Side-chain substitutions in a minibinder against an acyl carrier protein

The binder covered a surface of the acyl carrier protein from Cohnella cholangitidis made of a largely hydrophobic helix face and a neighbouring stretch rich in aspartates. All structures and binding effects described here were computed rather than measured, and may be mistaken.

Target sequence: MQMDSIELKISEIVREMLKVHGNVNLTADQNLFDIGLDSLNAIQLIVRLEEEFDIIIDDDELIFDNFDSIEKIMEIMKNKQAV

Starting binder sequence: PDEREERRRVLRWLRRKLRRALRFFRREREREPGDELLDFLIRIAEKKLEIVEIIMEADDLDDEELERLFDIFMEYQYIFAPYLQIYKRRRRRQ

Predicted complex (target, then binder):
Amino acid sequence: MQMDSIELKISEIVREMLKVHGNVNLTADQNLFDIGLDSLNAIQLIVRLEEEFDIIIDDDELIFDNFDSIEKIMEIMKNKQAV
Amino acid sequence: PDEREERRRVLRWLRRKLRRALRFFRREREREPGDELLDFLIRIAEKKLEIVEIIMEADDLDDEELERLFDIFMEYQYIFAPYLQIYKRRRRRQ
Repeated sequence: MQMDSIELKISEIVREMLKVHGNVNLTADQNLFDIGLDSLNAIQLIVRLEEEFDIIIDDDELIFDNFDSIEKIMEIMKNKQAV
Repeated sequence: PDEREERRRVLRWLRRKLRRALRFFRREREREPGDELLDFLIRIAEKKLEIVEIIMEADDLDDEELERLFDIFMEYQYIFAPYLQIYKRRRRRQ
């Protein structure tokens, strides 16, 4: 999967989870906890990412610093998919 | 209604991961009795699992109570993750 396609899919998932409407600009480095991410919906996001990308998030990777922006989520996806 | 279903999904996911981790650590502890790092990891994983089970068994938690319980869970996770990394590095040397 191309990185542009991965970023778009992550962005769609994030926008859906945080209920971000089209008049909000969501840059890849935006801290998601500043725009509505919390402990519960962050874990929901991680579960959704496992399902959508068919990956496993390791127990020591379940730290919000790894998922607090689209950019960081993309880094996890790269490492899991080896592409 | 959708929030309750999503909450149960998250909790089942966490419970599955914790049960798997505990099975692994308890087997490793049989091989390495008295390993303080393993004992610590087991204790923290057991506390995290206890929190998950509290949320799953509660009938009427409001959003604030749920958030606090997940915050406490994540406090234990922030302790757990770096010590798990230390354990994994130690095992690779063996």

The 94-residue binder met the target with its first and third helices. The first lay against target I43, Q44, V47 and E50, while the third ran from target D38 and L40 past F64 and I63 to D60. Each variant was made from, and compared with, the baseline, meaning the best design up to that point.

The variant with Y to N at position 78 showed reduced predicted binding. On the third helix, tyrosine had packed against target I63 and hydrogen-bonded to the backbone of target F64. Asparagine scarcely reached either and was probably too short for the site, although binder M74 gained contact with target I43.

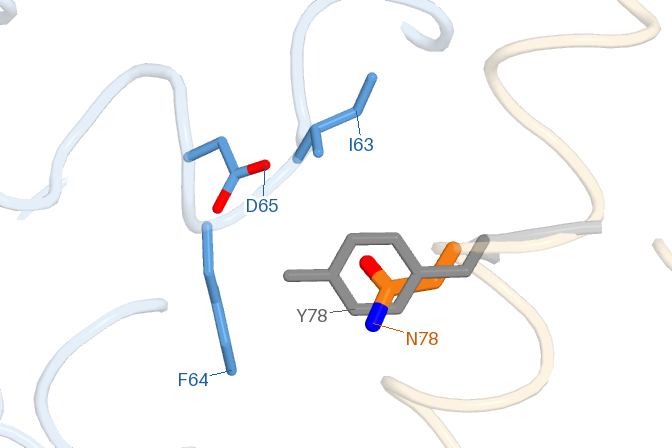
Y to N at position 78 beside target I63, F64 and D65, with the old side chain gray, the new one orange and target residues blue. Each close-up shows one of several predicted models, with close polar atoms joined by dashes; a bond that most other predictions lack is treated as absent in the text.

With R to W at position 9, the interface was predicted to weaken. This first-helix arginine had formed a salt bridge with target E51. Tryptophan made no lasting contact, so a charge pair was apparently surrendered with nothing in return.

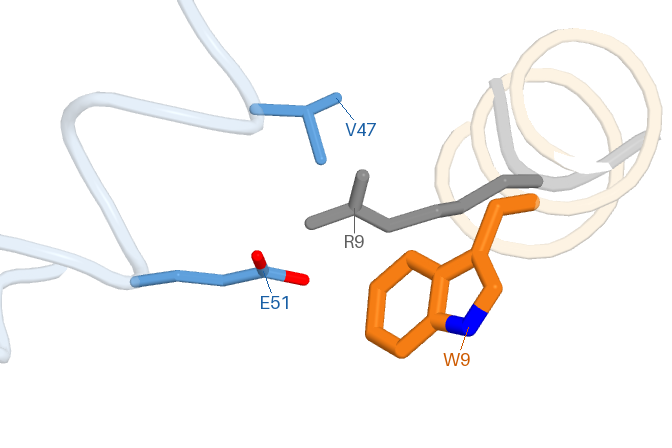
R to W at position 9, with target V47 and E51.

In the variant with W to K at position 13, modelled recognition of the target was poorer. From the first helix, tryptophan had covered target I43, I46, V47, E50 and L62 and hydrogen-bonded to that glutamate. Lysine instead formed a salt bridge with target E51, and neighbouring contacts shifted, with binder V10 moving from target I43 to V47. The new charge pair seemed a poor exchange for a broad ring on a hydrophobic patch.

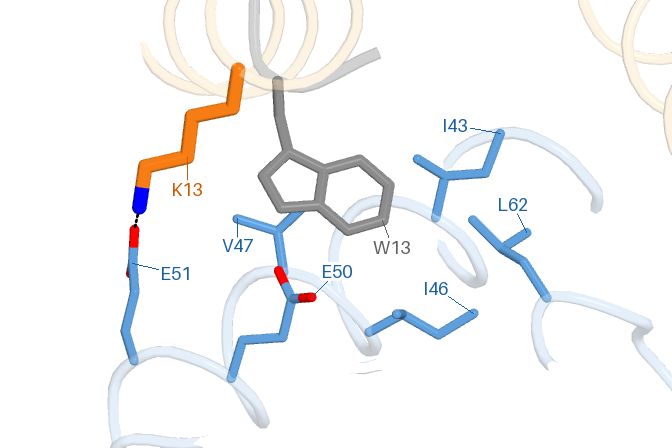
W to K at position 13, with target I43, I46, V47, E50, E51 and L62.

For A to R at position 81, binding was expected to be far weaker than the baseline's. Alanine on the third helix had rested against target D60 and I63. Arginine kept both contacts and added a hydrogen bond to the D60 backbone, so the contacts did not explain the loss. There may have been too little room for a long side chain.

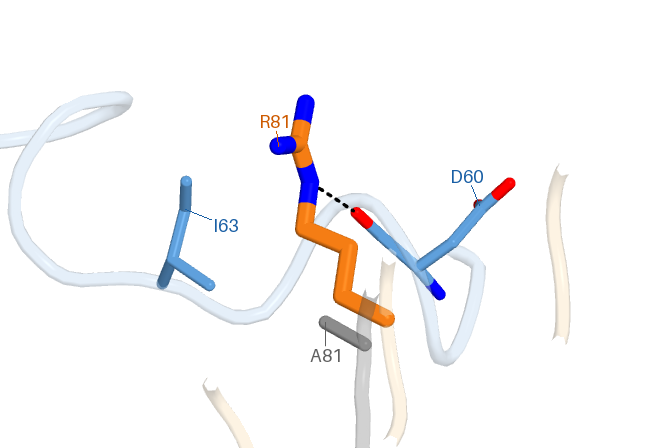
A to R at position 81, with target D60 and I63.

According to the prediction, V to Y at position 10 made the binder engage the target far worse. Valine on the first helix had nestled against target I43 and Q44. With tyrosine, the binder could not be placed reliably on the target, suggesting that the large ring did not fit between the helices.

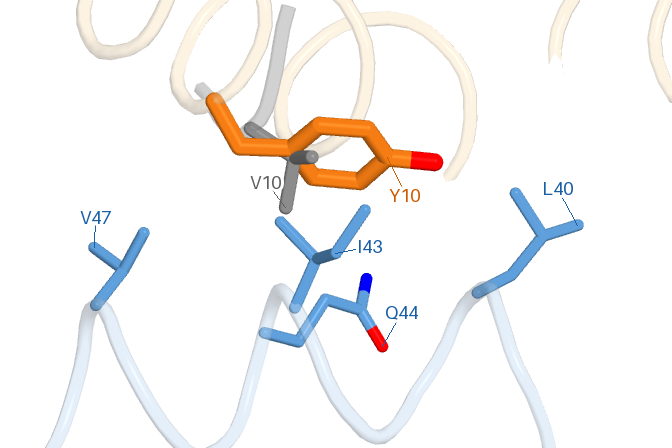
V to Y at position 10, with target L40, I43, Q44 and V47.

The substitution Y to M at position 78 underperformed the baseline in the prediction. Methionine preserved the packing on target I63 but lacked the hydrogen bond to the F64 backbone. Together with the asparagine result, this suggested that the site suited tyrosine's combination of reach, ring surface and polar tip.

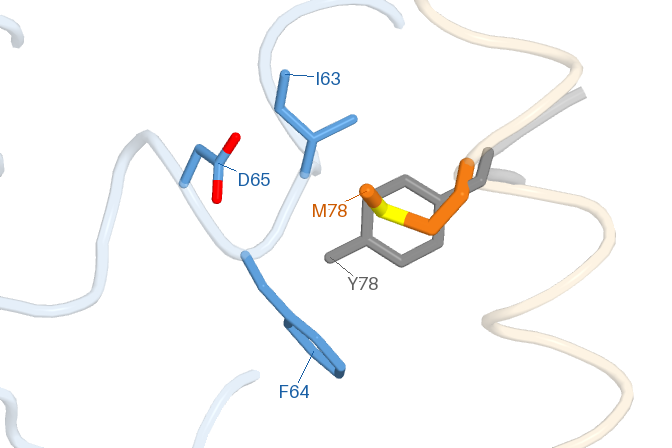
Y to M at position 78, with target I63, F64 and D65.

The variant with E to N at position 67 showed improved predicted binding. Glutamate, early in the third helix, had held its negative charge close to target D38. Neutral asparagine only brushed target D38 and L40, so the gain probably came from relieving repulsion. This variant became the baseline.

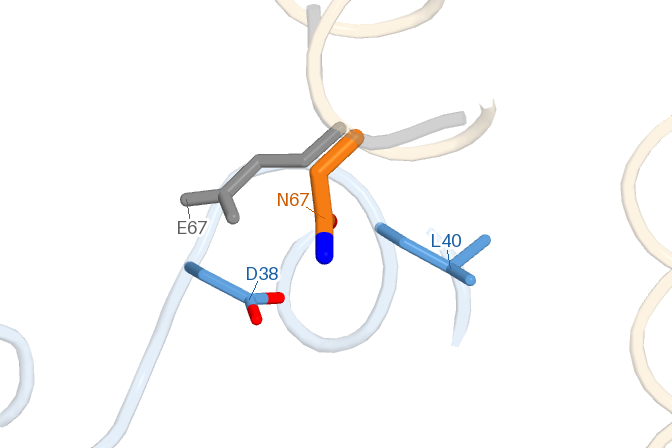
E to N at position 67, with target D38 and L40.

With M to F at position 74, the modelled interface became weaker. Methionine in the middle of the third helix had packed against target F64. Phenylalanine touched both F64 and I43 of the target, and binder N67 gained a hydrogen bond to the target L40 backbone. These additions did not account for the decline, though a rigid ring may have fitted less comfortably than a flexible chain.

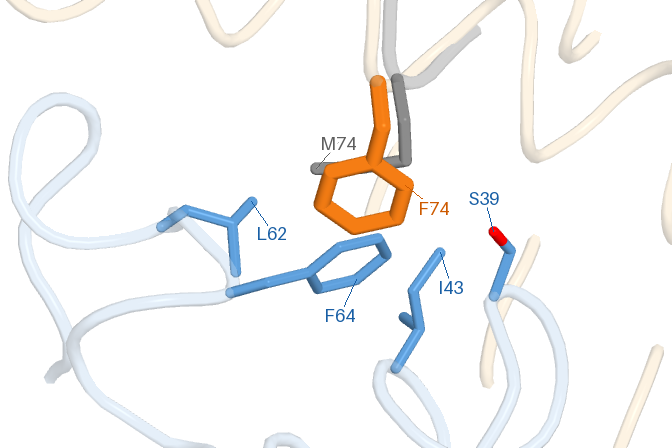
M to F at position 74, with target S39, I43, L62 and F64.

In the variant with W to Y at position 13, predicted recognition was poorer. Tyrosine retained the hydrogen bond to target E50 and the packing on V47 and E50, but lost target I43, I46 and L62. The smaller ring seemed to cover too little of the patch in this background.

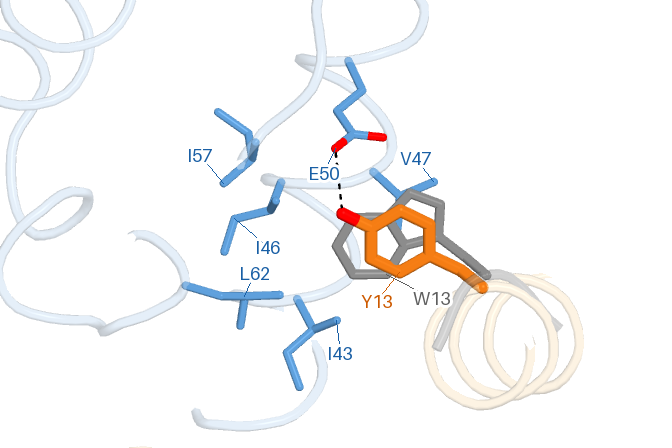
W to Y at position 13, with target I43, I46, V47, E50 and L62.

For F to L at position 70, binding was expected to be stronger than the baseline's. Phenylalanine on the third helix had lain against target L40 and I43, whereas leucine lay against S39 and L40. Binder N67 now packed on target D38 and hydrogen-bonded to the backbone of target S39 and L40. Backbone NH groups at the start of a helix are good partners for an amide oxygen, and leucine may have let the asparagine settle there. The substitution joined N67 in the baseline.

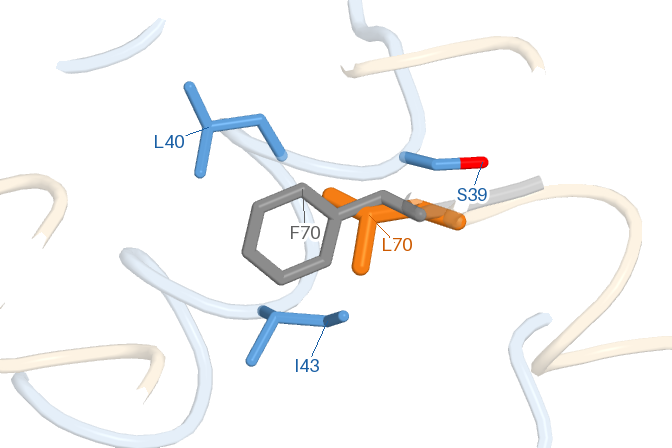
F to L at position 70, with target S39, L40 and I43.

According to the prediction, the variant with E to D at position 50 bound about as well as the baseline. This binder residue, distinct from target E50, lay on the second helix and had no persistent target contact in either form. The hydrogen bond from binder Y78 to target F64 disappeared, suggesting that this bond alone did not explain tyrosine's value. The baseline was retained.

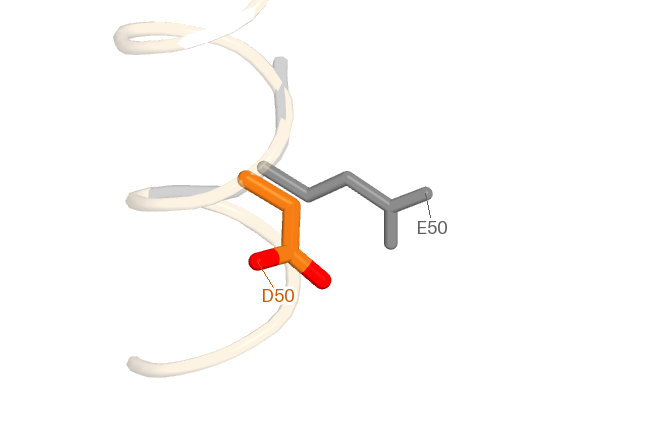
E to D at binder position 50, with no target residue near enough to draw.

The substitution Q to R at position 85 roughly matched the baseline in predicted binding. Glutamine, late in the third helix, had touched target D60. Arginine kept that contact and hydrogen-bonded to the D60 backbone, but formed no salt bridge, and binder Y78 lost its hydrogen bond. The added charge brought no evident benefit and was not kept.

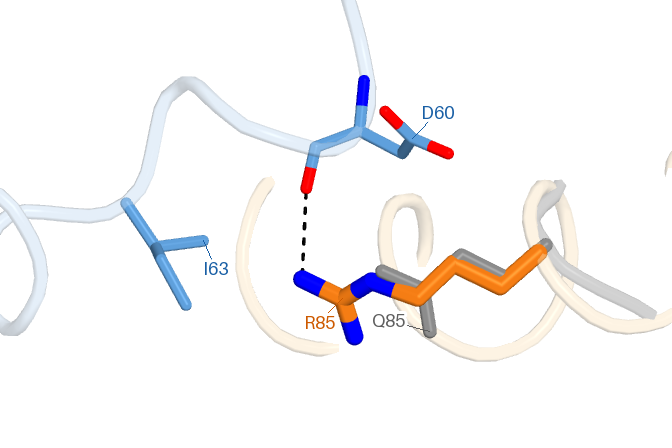
Q to R at position 85, with target D60 and I63.

The variant with N to D at position 67 showed reduced predicted binding. Asparagine had hydrogen-bonded to target D38 and to the backbone of S39 and L40. Aspartate, almost identical in shape, lost these bonds and put a negative charge back beside D38, while binder L66 lost contact with target L40. Both acids thus fared worse than the amide, pointing to charge repulsion.

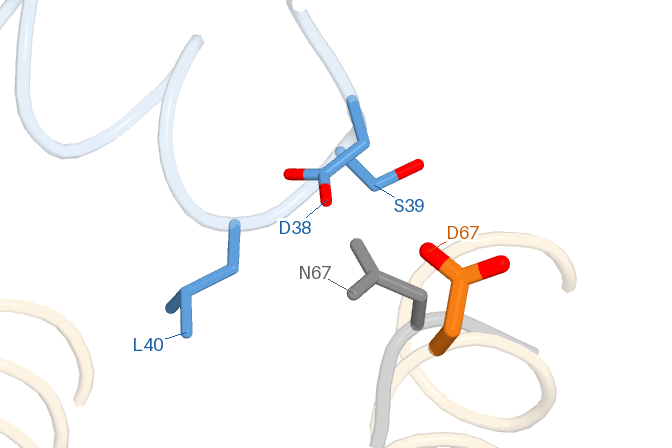
N to D at position 67, with target D38, S39 and L40.

With E to D at position 6, the interface was predicted to be neither stronger nor weaker. Both acids only grazed target Q44 from the first helix, so shortening the side chain presumably had little to disturb. Glutamate stayed in the baseline.

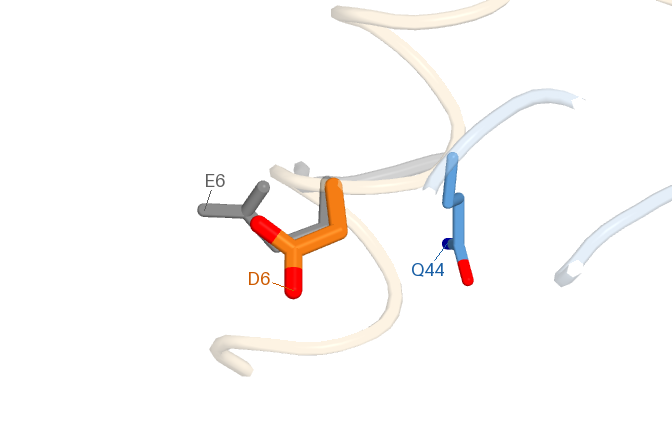
E to D at position 6, with target Q44.

When W to Y at position 13 was made in the baseline containing L70, modelled recognition was essentially intact. This time tyrosine reached target I43 and L62 as well as V47 and E50, kept the hydrogen bond, and missed only I46. Binder K17 also gained packing on target D59 and L62. The effect of the smaller ring therefore appeared to depend on the surrounding design. With no gain, tryptophan was kept.

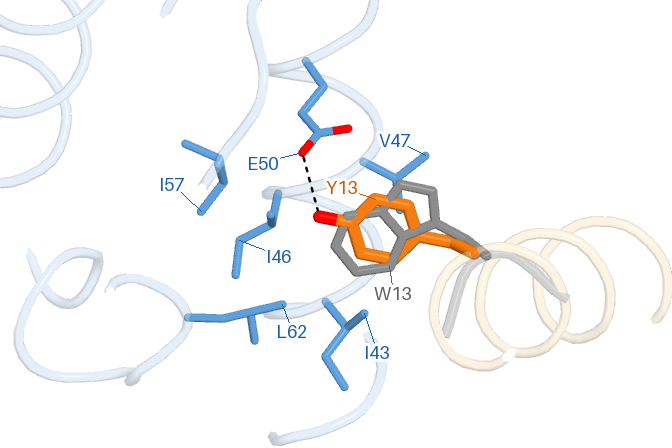
W to Y at position 13, with target I43, I46, V47, E50 and L62.

For L to A at position 84, binding was expected to be on par with the baseline's. Leucine on the third helix had packed against target D59 and D60, while alanine barely reached D60. Other contacts rearranged, with binder K88 gaining a salt bridge to target D59 as binder K17 lost one. Such exchanges may have offset the lost packing, and the baseline stood.

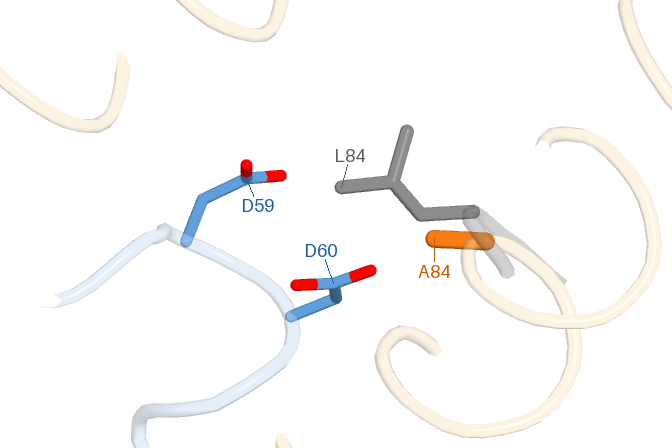
L to A at position 84, with target D59 and D60.

According to the prediction, the variant with K to L at position 88 bound much like the baseline. Lysine, near the end of the third helix, had formed a salt bridge with target D60, which leucine hardly touched. Charge pairs at an interface's edge compete with water, which could explain why this one was dispensable. The substitution was not carried forward.

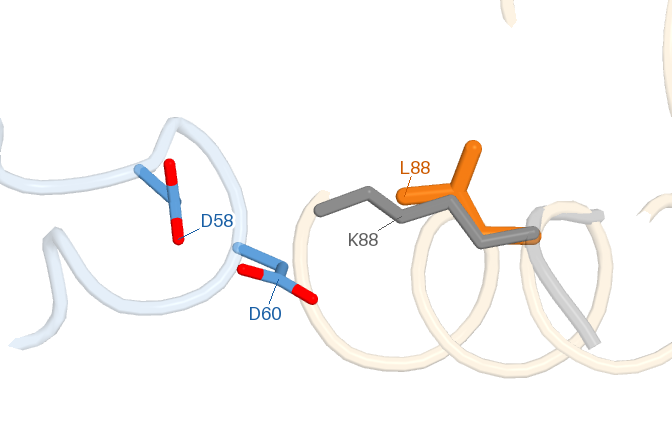
K to L at position 88, with target D58 and D60.

The substitution Q to V at position 77 fell short of the baseline in predicted binding. Glutamine on the third helix had hydrogen-bonded to the backbone of target D59 and L62 and packed on L62. Short, nonpolar valine could form neither bond and barely met L62, and binder K17, Y78 and A81 also lost contacts. The amide probably anchored the helix to this stretch of target backbone.

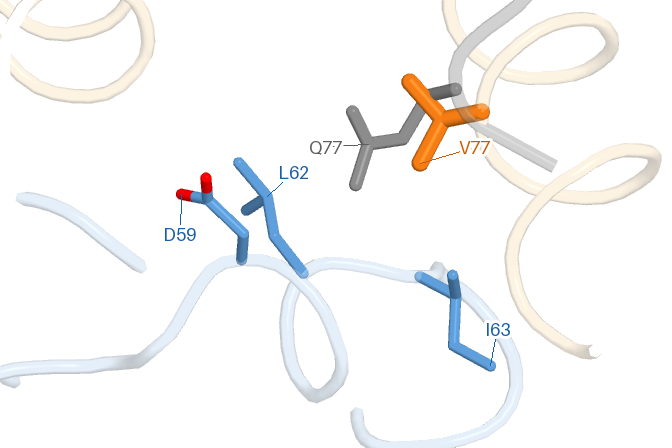
Q to V at position 77, with target D59, L62 and I63.

The variant with L to M at position 70 showed reduced predicted binding. Methionine kept leucine's contact with target L40 but not with S39, and binder N67 lost its hydrogen bonds to target D38, S39 and L40. Since phenylalanine had also fared worse, leucine's compact, branched shape seemed best suited to holding its neighbour in place.

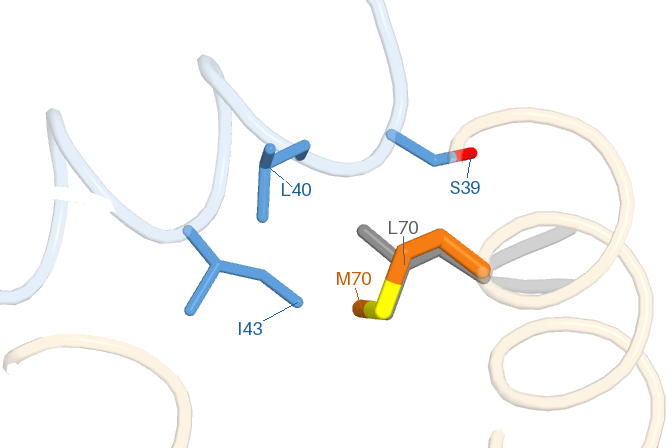
L to M at position 70, with target S39, L40 and I43.

The best design overall carried two substitutions, E to N at position 67 and F to L at position 70. It was predicted to bind far better than the starting design, and its interface was modelled with confidence.

Final binder sequence: PDEREERRRVLRWLRRKLRRALRFFRREREREPGDELLDFLIRIAEKKLEIVEIIMEADDLDDEELNRLLDIFMEYQYIFAPYLQIYKRRRRRQ

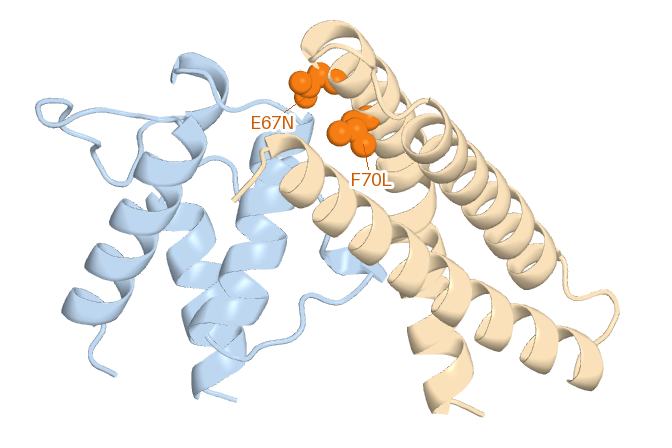
The final complex, with the target pale blue, the binder pale orange and the side chains that differ from the start as orange spheres.

The predictions favored a binder that covered the target's hydrophobic helix face with a large aromatic residue at position 13, most dependably tryptophan, while keeping small side chains at positions 10 and 81. Beside target D38, S39 and L40, they favored a neutral amide at position 67 supported by leucine at 70. Along target D59 to F64, they favored methionine at 74, glutamine at 77 and tyrosine at 78, and near target E51, arginine at 9. Binder positions 6, 50, 84, 85 and 88 tolerated the substitutions tried. The changes to avoid, by these predictions, were an acid beside target D38, added bulk at 10, 74 or 81, lysine in place of the ring at 13, and loss of the long, polar-tipped side chains at 77 and 78.